# Nanobody mutations against a Ligilactobacillus head-tail adaptor protein

The target is a head-tail adaptor protein from Ligilactobacillus, possibly a single domain of it.

Target sequence: MVKGLNPARMRKRADFGRLASIGKVNPNTGKAIQGFVADFSIWYGDYTLTLSQRLAYHGLDESLARVIFIRHNTKVTEMYKVQLEGKLYDIQEIQADDGLTADGFDLIALKKVKISGK

Starting nanobody: EVQLVESGGGVVQPGGSLRLSCAASGFTFSTRSLYWYRQAAGIERELIAAINLKGSTNYVDSVKGRFTISRDNSENTMYLQMNSLRAEDTGLYYCARMEFIPRGREATITLIWGQGTLVTVSS

Predicted structure:
Amino acid sequence: MVKGLNPARMRKRADFGRLASIGKVNPNTGKAIQGFVADFSIWYGDYTLTLSQRLAYHGLDESLARVIFIRHNTKVTEMYKVQLEGKLYDIQEIQADDGLTADGFDLIALKKVKISGK
Amino acid sequence: EVQLVESGGGVVQPGGSLRLSCAASGFTFSTRSLYWYRQAAGIERELIAAINLKGSTNYVDSVKGRFTISRDNSENTMYLQMNSLRAEDTGLYYCARMEFIPRGREATITLIWGQGTLVTVSS
């Protein structure tokens, strides 16, 4: 178990899914317009980073936006985009709780994704 | 036990190339972001390159276009291909991973890194 995590803090839903065509095209480029399509949802909690820790990341990877925790779940892989509270994120890394117990938590580091809708 | 072992450093002339390796063990390599740092004499370690679990990369401006970070998840190994080396690239090179350590309701970020491999660029 990752020390300091409280499951009662997992009060919001994280949607895991992919970008897929929504059946429309950008009239200026002729390319299909992408939208988020959720495949499944999991309860998550926010894992707070201090301002100084966020700034320590910024020098190379300015886009680290969120760290969340979920109960260990093997369905969660790098292939998914993650939607939290209507905002879209890419997975940067997954830190599994030792990987050895059914009651463990995973930490997921996320960066913001901008969808270009031209 | 968690280990990161750098290798491939050496002495090279300006304009030359080296390929560094970082062999990892004791953790699930394929899901982690990995980082290269370097430290010149008298200077703090600086982060120079990163690669995420999907293989997406980022570089500081001073190495962009000259250095390429890559990973081989089947061998639990990260690489740094260094081309067009310059005297200012001389230093001790470290591979690293980040660890989020809970401290009550917050977490601190700490780095786990290896012993380093020395790169010397001189005529």
């Amino acid at each position: 178990m990752v020390k300091g995590l409280n499951p009662a803090r997992m009060r919001k839903r994280a949607d895991f899914g992919r970008l897929a065509s929504i059946g429309k095209v950008n009239p200026n480029t002729g390319k299909a317009i992408q939208g988020f399509v959720a495949d499944f949802s999991i309860w998550y909690g926010d894992y707070t980073l201090t301002l100084s820790q966020r700034l320590a990341y910024h020098g190379l990877d300015e886009s680290l936006a969120r760290v969340i925790f979920i109960r260990h779940n093997t369905k969660v892989t790098e292939m998914y985009k993650v939607q939290l509270e209507g905002k879209l994120y890419d997975i940067q890394e997954i830190q599994a709780d030792d990987g050895l117990t059914a009651d463990g938590f995973d930490l997921i580091a996320l960066k913001k994704v901008k969808i270009s809708g031209k | 036990e968690v280990q990161l072992v750098e290798s491939g450093g050496g002495v090279v002339q300006p304009g030359g190339s080296l390929r560094l390796s970082c062999a990892a063990s004791g953790f699930t390599f394929s899901t982690r972001s990995l980082y290269w740092y370097r430290q010149a004499a008298g200077i703090e370690r600086e982060l120079i390159a990163a690669i995420n679990l999907k293989g997406s990369t980022n570089y500081v401006d001073s190495v962009k276009g000259r250095f390429t970070i890559s990973r081989d998840n089947s061998e639990n190994t990260m690489y740094l291909q260094m081309n067009s080396l310059r005297a200012e690239d001389t230093g001790l090179y470290y591979c690293a991973r980040m660890e989020f350590i809970p401290r009550g309701r917050e977490a601190t970020i700490t780095l786990i890194w290896g012993q380093g491999t020395l790169v010397t660029v001189s005529s």

The site on the target includes a strand running from Asp90 to Gln95, another from Asp46 to Thr50, and a loop carrying Tyr57, Leu60, Glu62 and Leu64. In the starting design, CDR1 and CDR2 lie against the first strand, while CDR3 reaches from target Gln95 across to Tyr47 and Tyr57. Numbering is sequential along each chain and follows no antibody scheme.

Every structure and effect described here is computed, and none is measured. Each mutant is compared with the parent sequence, meaning the best design up to that point.

## T108N

Binder Thr108, in CDR3, only grazes target Gln53. Changing it to asparagine is predicted to be severely damaging, and the mutation is dropped. The mutant cannot be placed reliably on the target. So slight a contact does not explain the loss, though the branched threonine may help shape the loop.

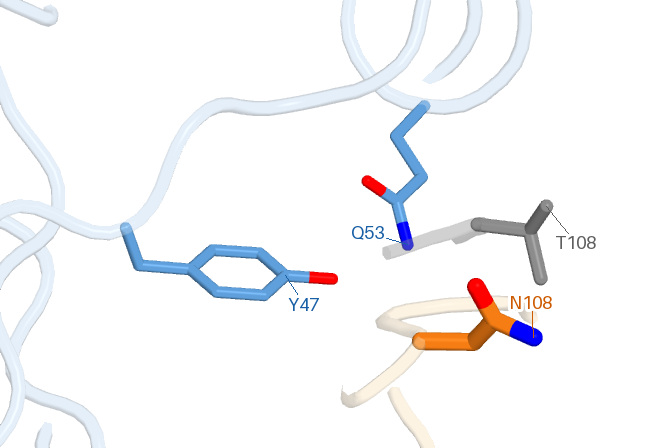
T108N beside target Tyr47 and Gln53, with the old side chain in gray, the new one in orange and target residues in blue. Dashes in these pictures mark polar contacts in a single prediction; the text counts only contacts that most of the models share.

## L53S

Leu53 in the binder's CDR2 nestles against target Glu78 and the stretch from Ile91 to Ile94, and its backbone pairs with that of Gln92. With serine here, predicted affinity decreases sharply, so leucine stays. No dependable binding arrangement emerges, probably because a small polar side chain cannot cover the surface that leucine buries.

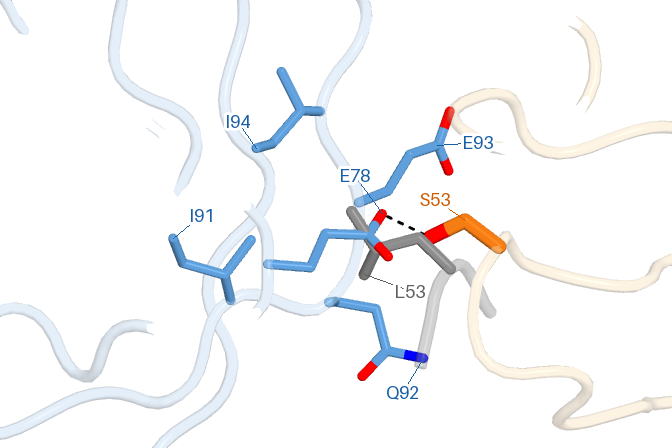
L53S with target Glu78 and Ile91 through Ile94.

## G104E

Binder Gly104, in CDR3, makes only marginal contact with target Gly4. The glutamate mutant is predicted to bind more tightly and becomes the parent sequence. Its backbone now hydrogen-bonds to target Arg9 and to the backbone of Gly4. Elsewhere, binder Arg32 gains a hydrogen bond to target Gln95 as binder Met98 loses one. Since the new bonds at position 104 use the main chain, the benefit may come from restraining a flexible loop more than from adding charge.

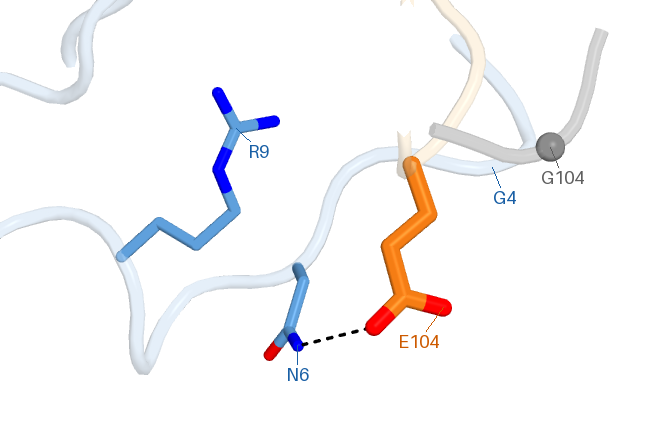
G104E near target Gly4, Asn6 and Arg9, with the old binder laid onto the new pose.

## P102E

Pro102 in the binder's CDR3 rests on target Leu5, Tyr47 and Leu107. Glutamate is predicted to destabilize the complex greatly and is not kept. The mutant has no reliable pose. A likely cause is that it brings a charge to a nonpolar patch while giving up proline's backbone constraint.

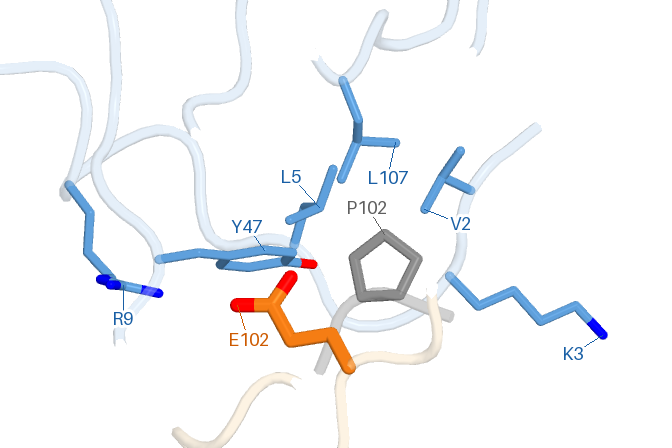
P102E overlaid on the earlier pose, among target residues including Leu5, Arg9, Tyr47 and Leu107.

## L53E

Binder Leu53, still lying against target Glu78 and Ile91 to Ile94, is changed to glutamate. This mutant is predicted to bind far more weakly, and the parent sequence stands. Its placement on the target is uncertain. Repulsion from target Glu78 and Glu93 may contribute, but loss of hydrophobic packing would account for both this result and the serine one.

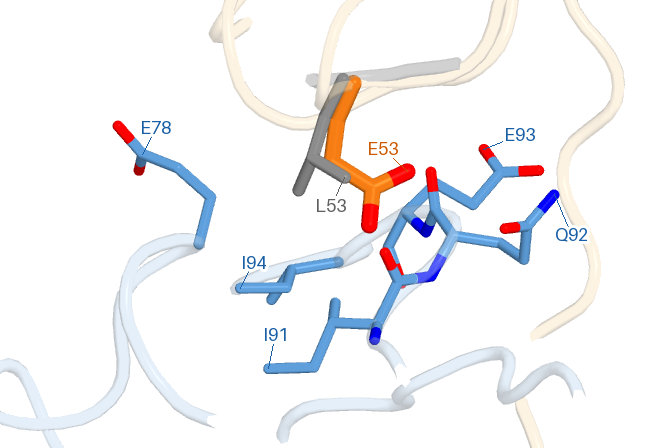
L53E overlaid on the earlier pose, with target Glu78 and Ile91 through Ile94.

## N58L

Asn58 in the binder's CDR2 leans on target Leu60. Leucine in its place is predicted to be highly damaging and is discarded. No trustworthy complex is obtained, and the old contact does not explain why, since a leucine might seem a good partner for another leucine. The shape or polarity of the amide may matter.

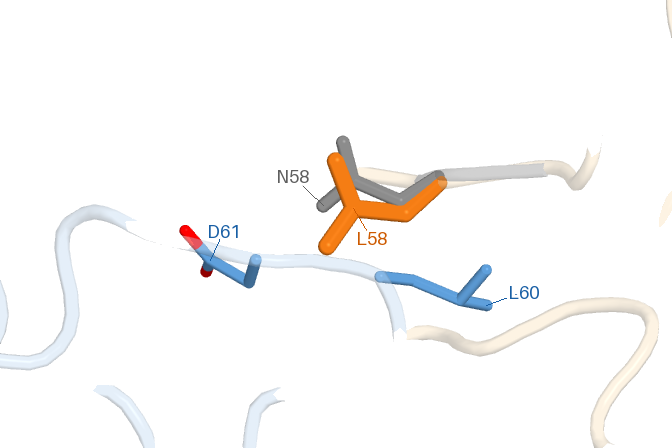
N58L overlaid on the earlier pose, next to target Leu60 and Asp61.

## P102V

Valine replaces binder Pro102, which touches target Leu5, Tyr47 and Leu107. Predicted affinity decreases steeply, and proline is retained. The mutant finds no convincing position on the target. Because valine is nonpolar yet fares badly like glutamate, the position probably depends on proline's ring shape or rigidity.

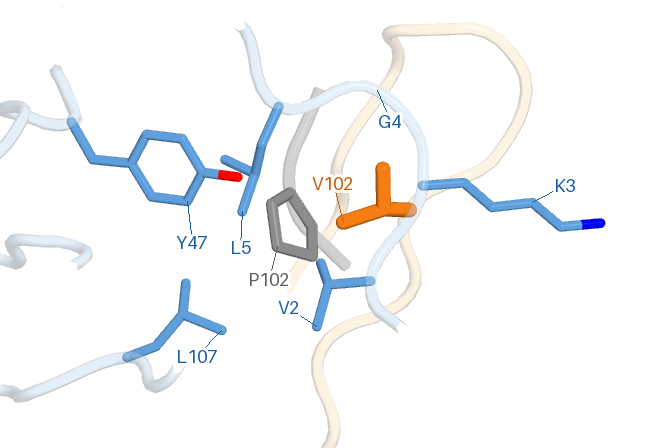
P102V overlaid on the earlier pose, with target Val2 through Leu5, Tyr47 and Leu107.

## F100I/R103D

Both mutations fall in CDR3. Binder Phe100 contacts target Tyr57, Val67, Glu93 and Gln95, with a backbone hydrogen bond to Gln95, while the backbone of binder Arg103 bonds to target Tyr47. The pair is predicted to be advantageous and is carried forward.

Ile100 keeps the backbone bond and sits against target Gln95 and Leu107, whereas Asp103 merely brushes target Lys3. Binder Ser33 gains a hydrogen bond to target Gln92, and binder Tyr37 one to the backbone of target Arg54, although binder Leu53 loses its backbone pairing. The smaller isoleucine may let the interface settle differently, or the charge reversal may suit the target's basic N-terminal segment. Neither mutation can be credited alone.

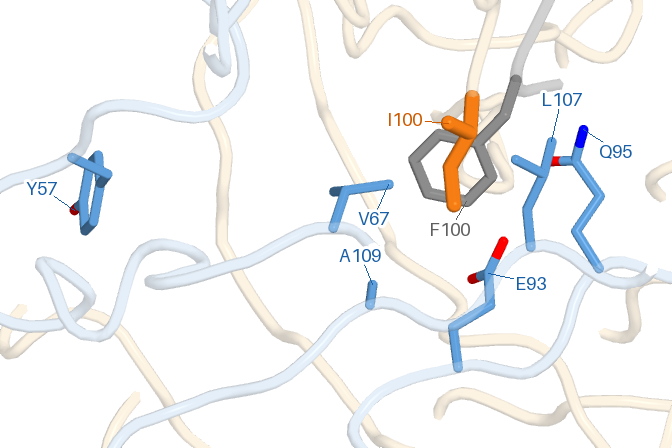
F100I with target Tyr57, Val67, Glu93, Gln95, Leu107 and Ala109.

## P102A

In the updated parent sequence, binder Pro102 lies on target Tyr47 and Leu107. The alanine mutant is predicted to bind more weakly and is set aside. Alanine keeps the same partners, but hydrogen bonds from binder Arg32 and Tyr37 disappear as other contacts shift. This fits the idea that proline holds CDR3 in shape as well as filling space.

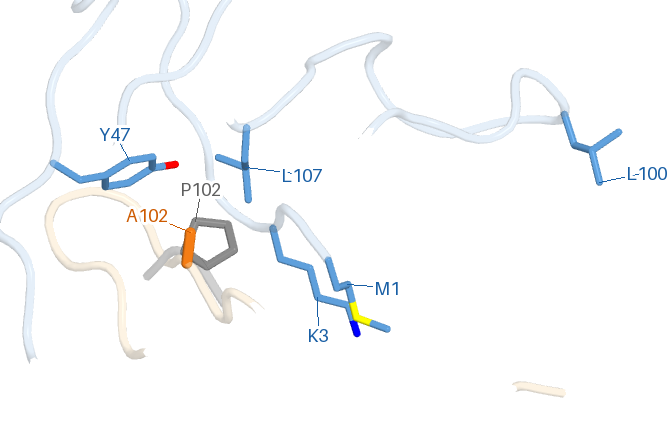
P102A among target residues including Lys3, Tyr47 and Leu107.

## Y59W

Binder Tyr59, in CDR2, has only a glancing contact with target Leu60. Tryptophan is predicted to be tolerated, with no clear gain, so the parent sequence is unchanged. Trp59 makes no consistent target contact, and binder Leu47 and Asn58 come away from target Leu60. The side chain probably lies outside the working interface.

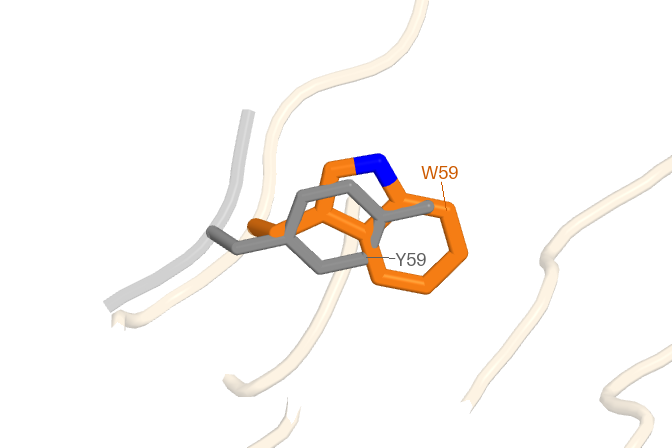
Y59W, with no target residue close enough to be drawn.

## E106T

Glu106 in the binder's CDR3 skims target Tyr47, Thr48 and Thr50. With threonine, predicted affinity is essentially unchanged, and the mutation is not adopted. Thr106 settles against target Thr48 and binder Tyr35 gains a hydrogen bond to target Tyr57, while binder Leu47, Ile109 and Trp113 lose packing contacts. These gains and losses may cancel.

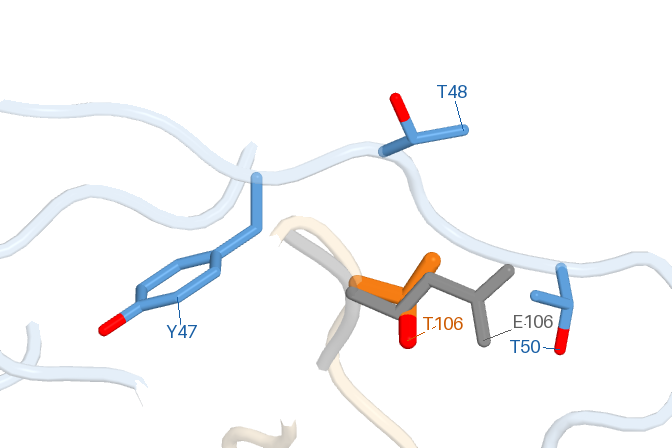
E106T beside target Tyr47, Thr48 and Thr50.

## M98R

Binder Met98, at the base of CDR3, touches target Leu64 and Glu93. Arginine is predicted to stabilize the complex and joins the parent sequence. It preserves that packing, forms salt bridges with target Glu62 and Glu93, and hydrogen-bonds to the Glu62 backbone. Binder Tyr35 and Ala50 also close against target Glu62. Arginine seems to suit this spot because its long stem stands in for methionine while its charged tip links acidic residues on the target's loop and strand.

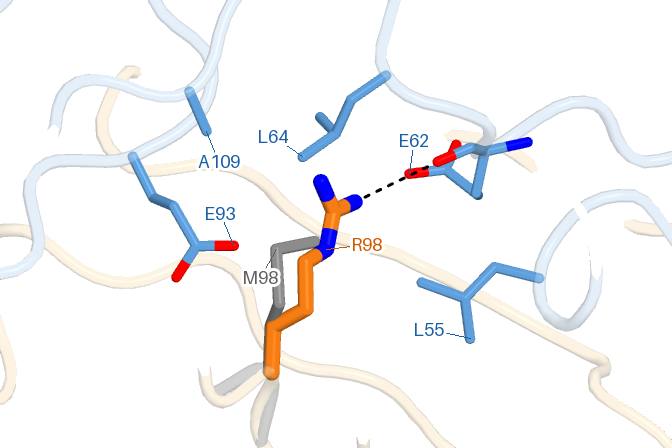
M98R with target Leu55, Glu62, Leu64, Glu93 and Ala109.

## A107W

Ala107 in the binder's CDR3 now sits against target Tyr47 and makes main-chain hydrogen bonds with the backbones of target Thr48 and Thr50. Tryptophan is predicted to be damaging, so alanine remains. Trp107 reaches target Tyr47 and Val67, and its backbone bonds to target Gln53. However, the strand pairing is lost both here and at binder Arg105, suggesting that the bulky ring pushes CDR3 out of register.

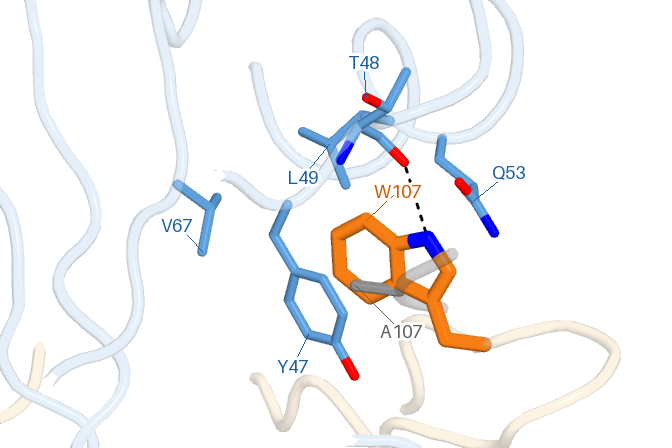
A107W near target Tyr47, Thr48, Leu49, Gln53 and Val67, with the old binder laid onto the new pose.

## E106S

Serine replaces binder Glu106 at the fringe of target Tyr47, Thr48 and Thr50. The mutant is predicted to bind about as tightly as the parent sequence, which is kept. Ser106 only lightly touches target Tyr47 and Thr48, and other contacts hold steady. Together with the threonine mutant, this implies that the side chain contributes little.

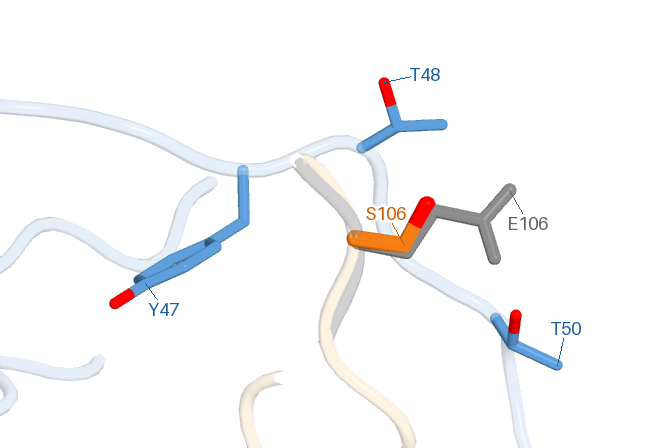
E106S beside target Tyr47, Thr48 and Thr50.

## S33H

Binder Ser33, in CDR1, hydrogen-bonds to the backbone of target Gln92 and lies against Glu93, to which its own backbone also bonds. Histidine is predicted to destabilize the complex strongly and is rejected. His33 retains the Glu93 contacts but loses the bond to Gln92, and binder Tyr35, Ala50 and Asn52 lose packing against the target. The ring is probably too large for a space that suits a short hydroxyl.

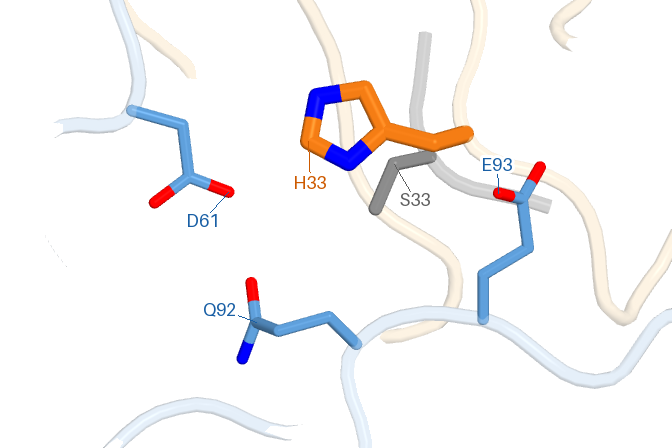
S33H with target Asp61, Gln92 and Glu93.

## N52K

Asn52 in the binder's CDR2 both touches and hydrogen-bonds to target Gln92. Lysine brings a large decrease in predicted affinity, so asparagine stays. Lys52 leaves Gln92 for a salt bridge with target Glu62, which puts it near the like charge of target Lys111. Binder Arg32 also loses its salt bridge to target Glu93. The new ion pair apparently cannot repay the disruption along the strand.

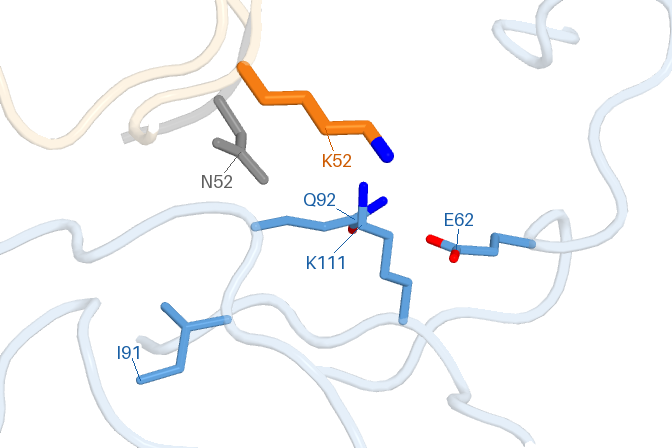
N52K with target Glu62, Ile91, Gln92 and Lys111.

## A107Q

Glutamine replaces binder Ala107, which contacts target Tyr47 and pairs with the backbones of Thr48 and Thr50. The mutant is predicted to bind more weakly and is not carried forward. Gln107 still touches Tyr47 and its side chain bonds to the Thr48 backbone, but the main-chain pairing is gone. Binder Pro102 also lifts off target Gly4, Tyr47 and Leu107. As with tryptophan, a larger residue seems to displace the loop.

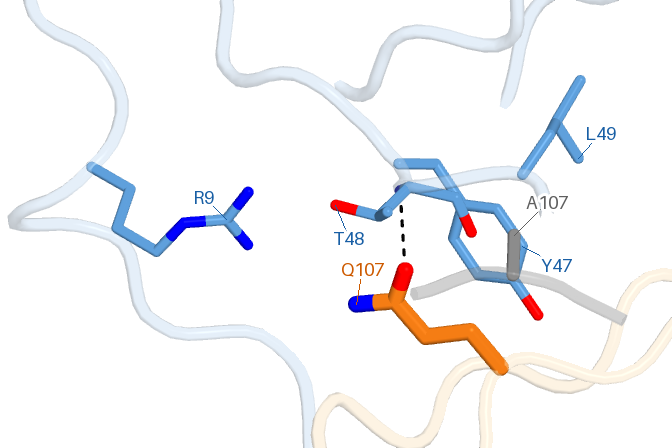
A107Q with target Arg9, Tyr47, Thr48 and Leu49.

## R98K/E104R

In CDR3, binder Arg98 bridges target Glu62 and Glu93 and rests on Leu64, while binder Glu104 is only loosely in touch with target Lys3, Gly4, Arg9 and Tyr47. The double mutation is predicted to be very damaging, leaving the parent sequence in place.

Lys98 trades arginine's contacts for a salt bridge to target Asp61, Arg104 makes a backbone hydrogen bond to target Arg9, and binder Asn52 lets go of target Gln92. Lysine may be unable to span the glutamates, and a positive charge may sit poorly by the target's basic N-terminal segment, but the effects cannot be separated.

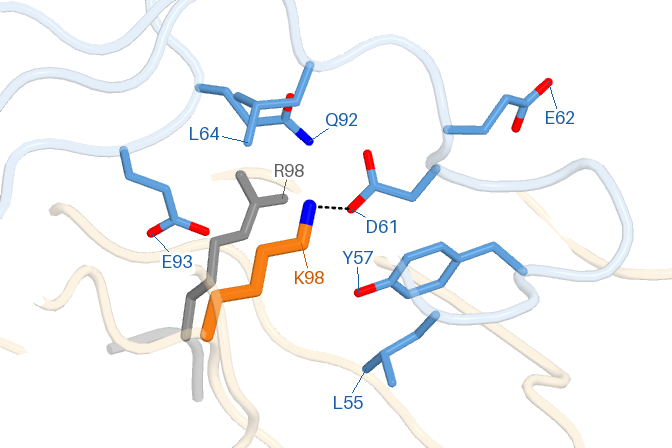
R98K among target residues including Asp61, Glu62, Leu64 and Glu93.

## G104E/F100I/R103D/M98R

The best design overall combines G104E, F100I/R103D and M98R. It is predicted to bind far more tightly than the starting nanobody, and its interface is modelled with confidence.

Final nanobody: EVQLVESGGGVVQPGGSLRLSCAASGFTFSTRSLYWYRQAAGIERELIAAINLKGSTNYVDSVKGRFTISRDNSENTMYLQMNSLRAEDTGLYYCARREIIPDEREATITLIWGQGTLVTVSS

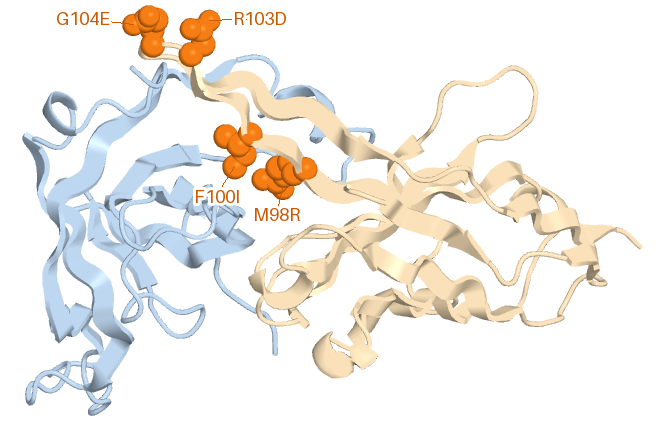
The whole final complex, with the target in pale blue, the binder in pale orange and side chains that differ from the start as orange spheres.

## What this target wants from a binder

Along the target strand from Asp90 to Gln95, the predictions favor hydrophobic Leu53 on the binder, supported by the compact hydrogen-bonding residues Ser33 and Asn52. Binder Thr31, Arg32 and Lys54 also engage this strand, though no mutant tests them. Between target Glu62 and Glu93, the favored residue is arginine at binder position 98. Nearby, binder Asn58 touches target Leu60 and, in the final model, hydrogen-bonds to Glu62.

In CDR3, the predictions favor residues that appear to preserve the loop's shape: proline at 102, a small alanine at 107 that allows backbone pairing with target Thr48 and Thr50, and threonine over asparagine at 108. Glutamate is preferred to glycine at binder position 104, although its final contacts are faint, and Ile100 and Asp103 are supported only as a pair. Binder positions 59 and 106 accept the substitutions tried.

The changes predicted to be worth avoiding on the binder are polar or charged replacements for Leu53, extra bulk at 33 or 107, lysine at 52, leucine at 58, loss of Pro102, and the R98K/E104R combination. An added salt bridge or a larger side chain is unlikely to help if it costs the hydrogen bonds along the target's strands.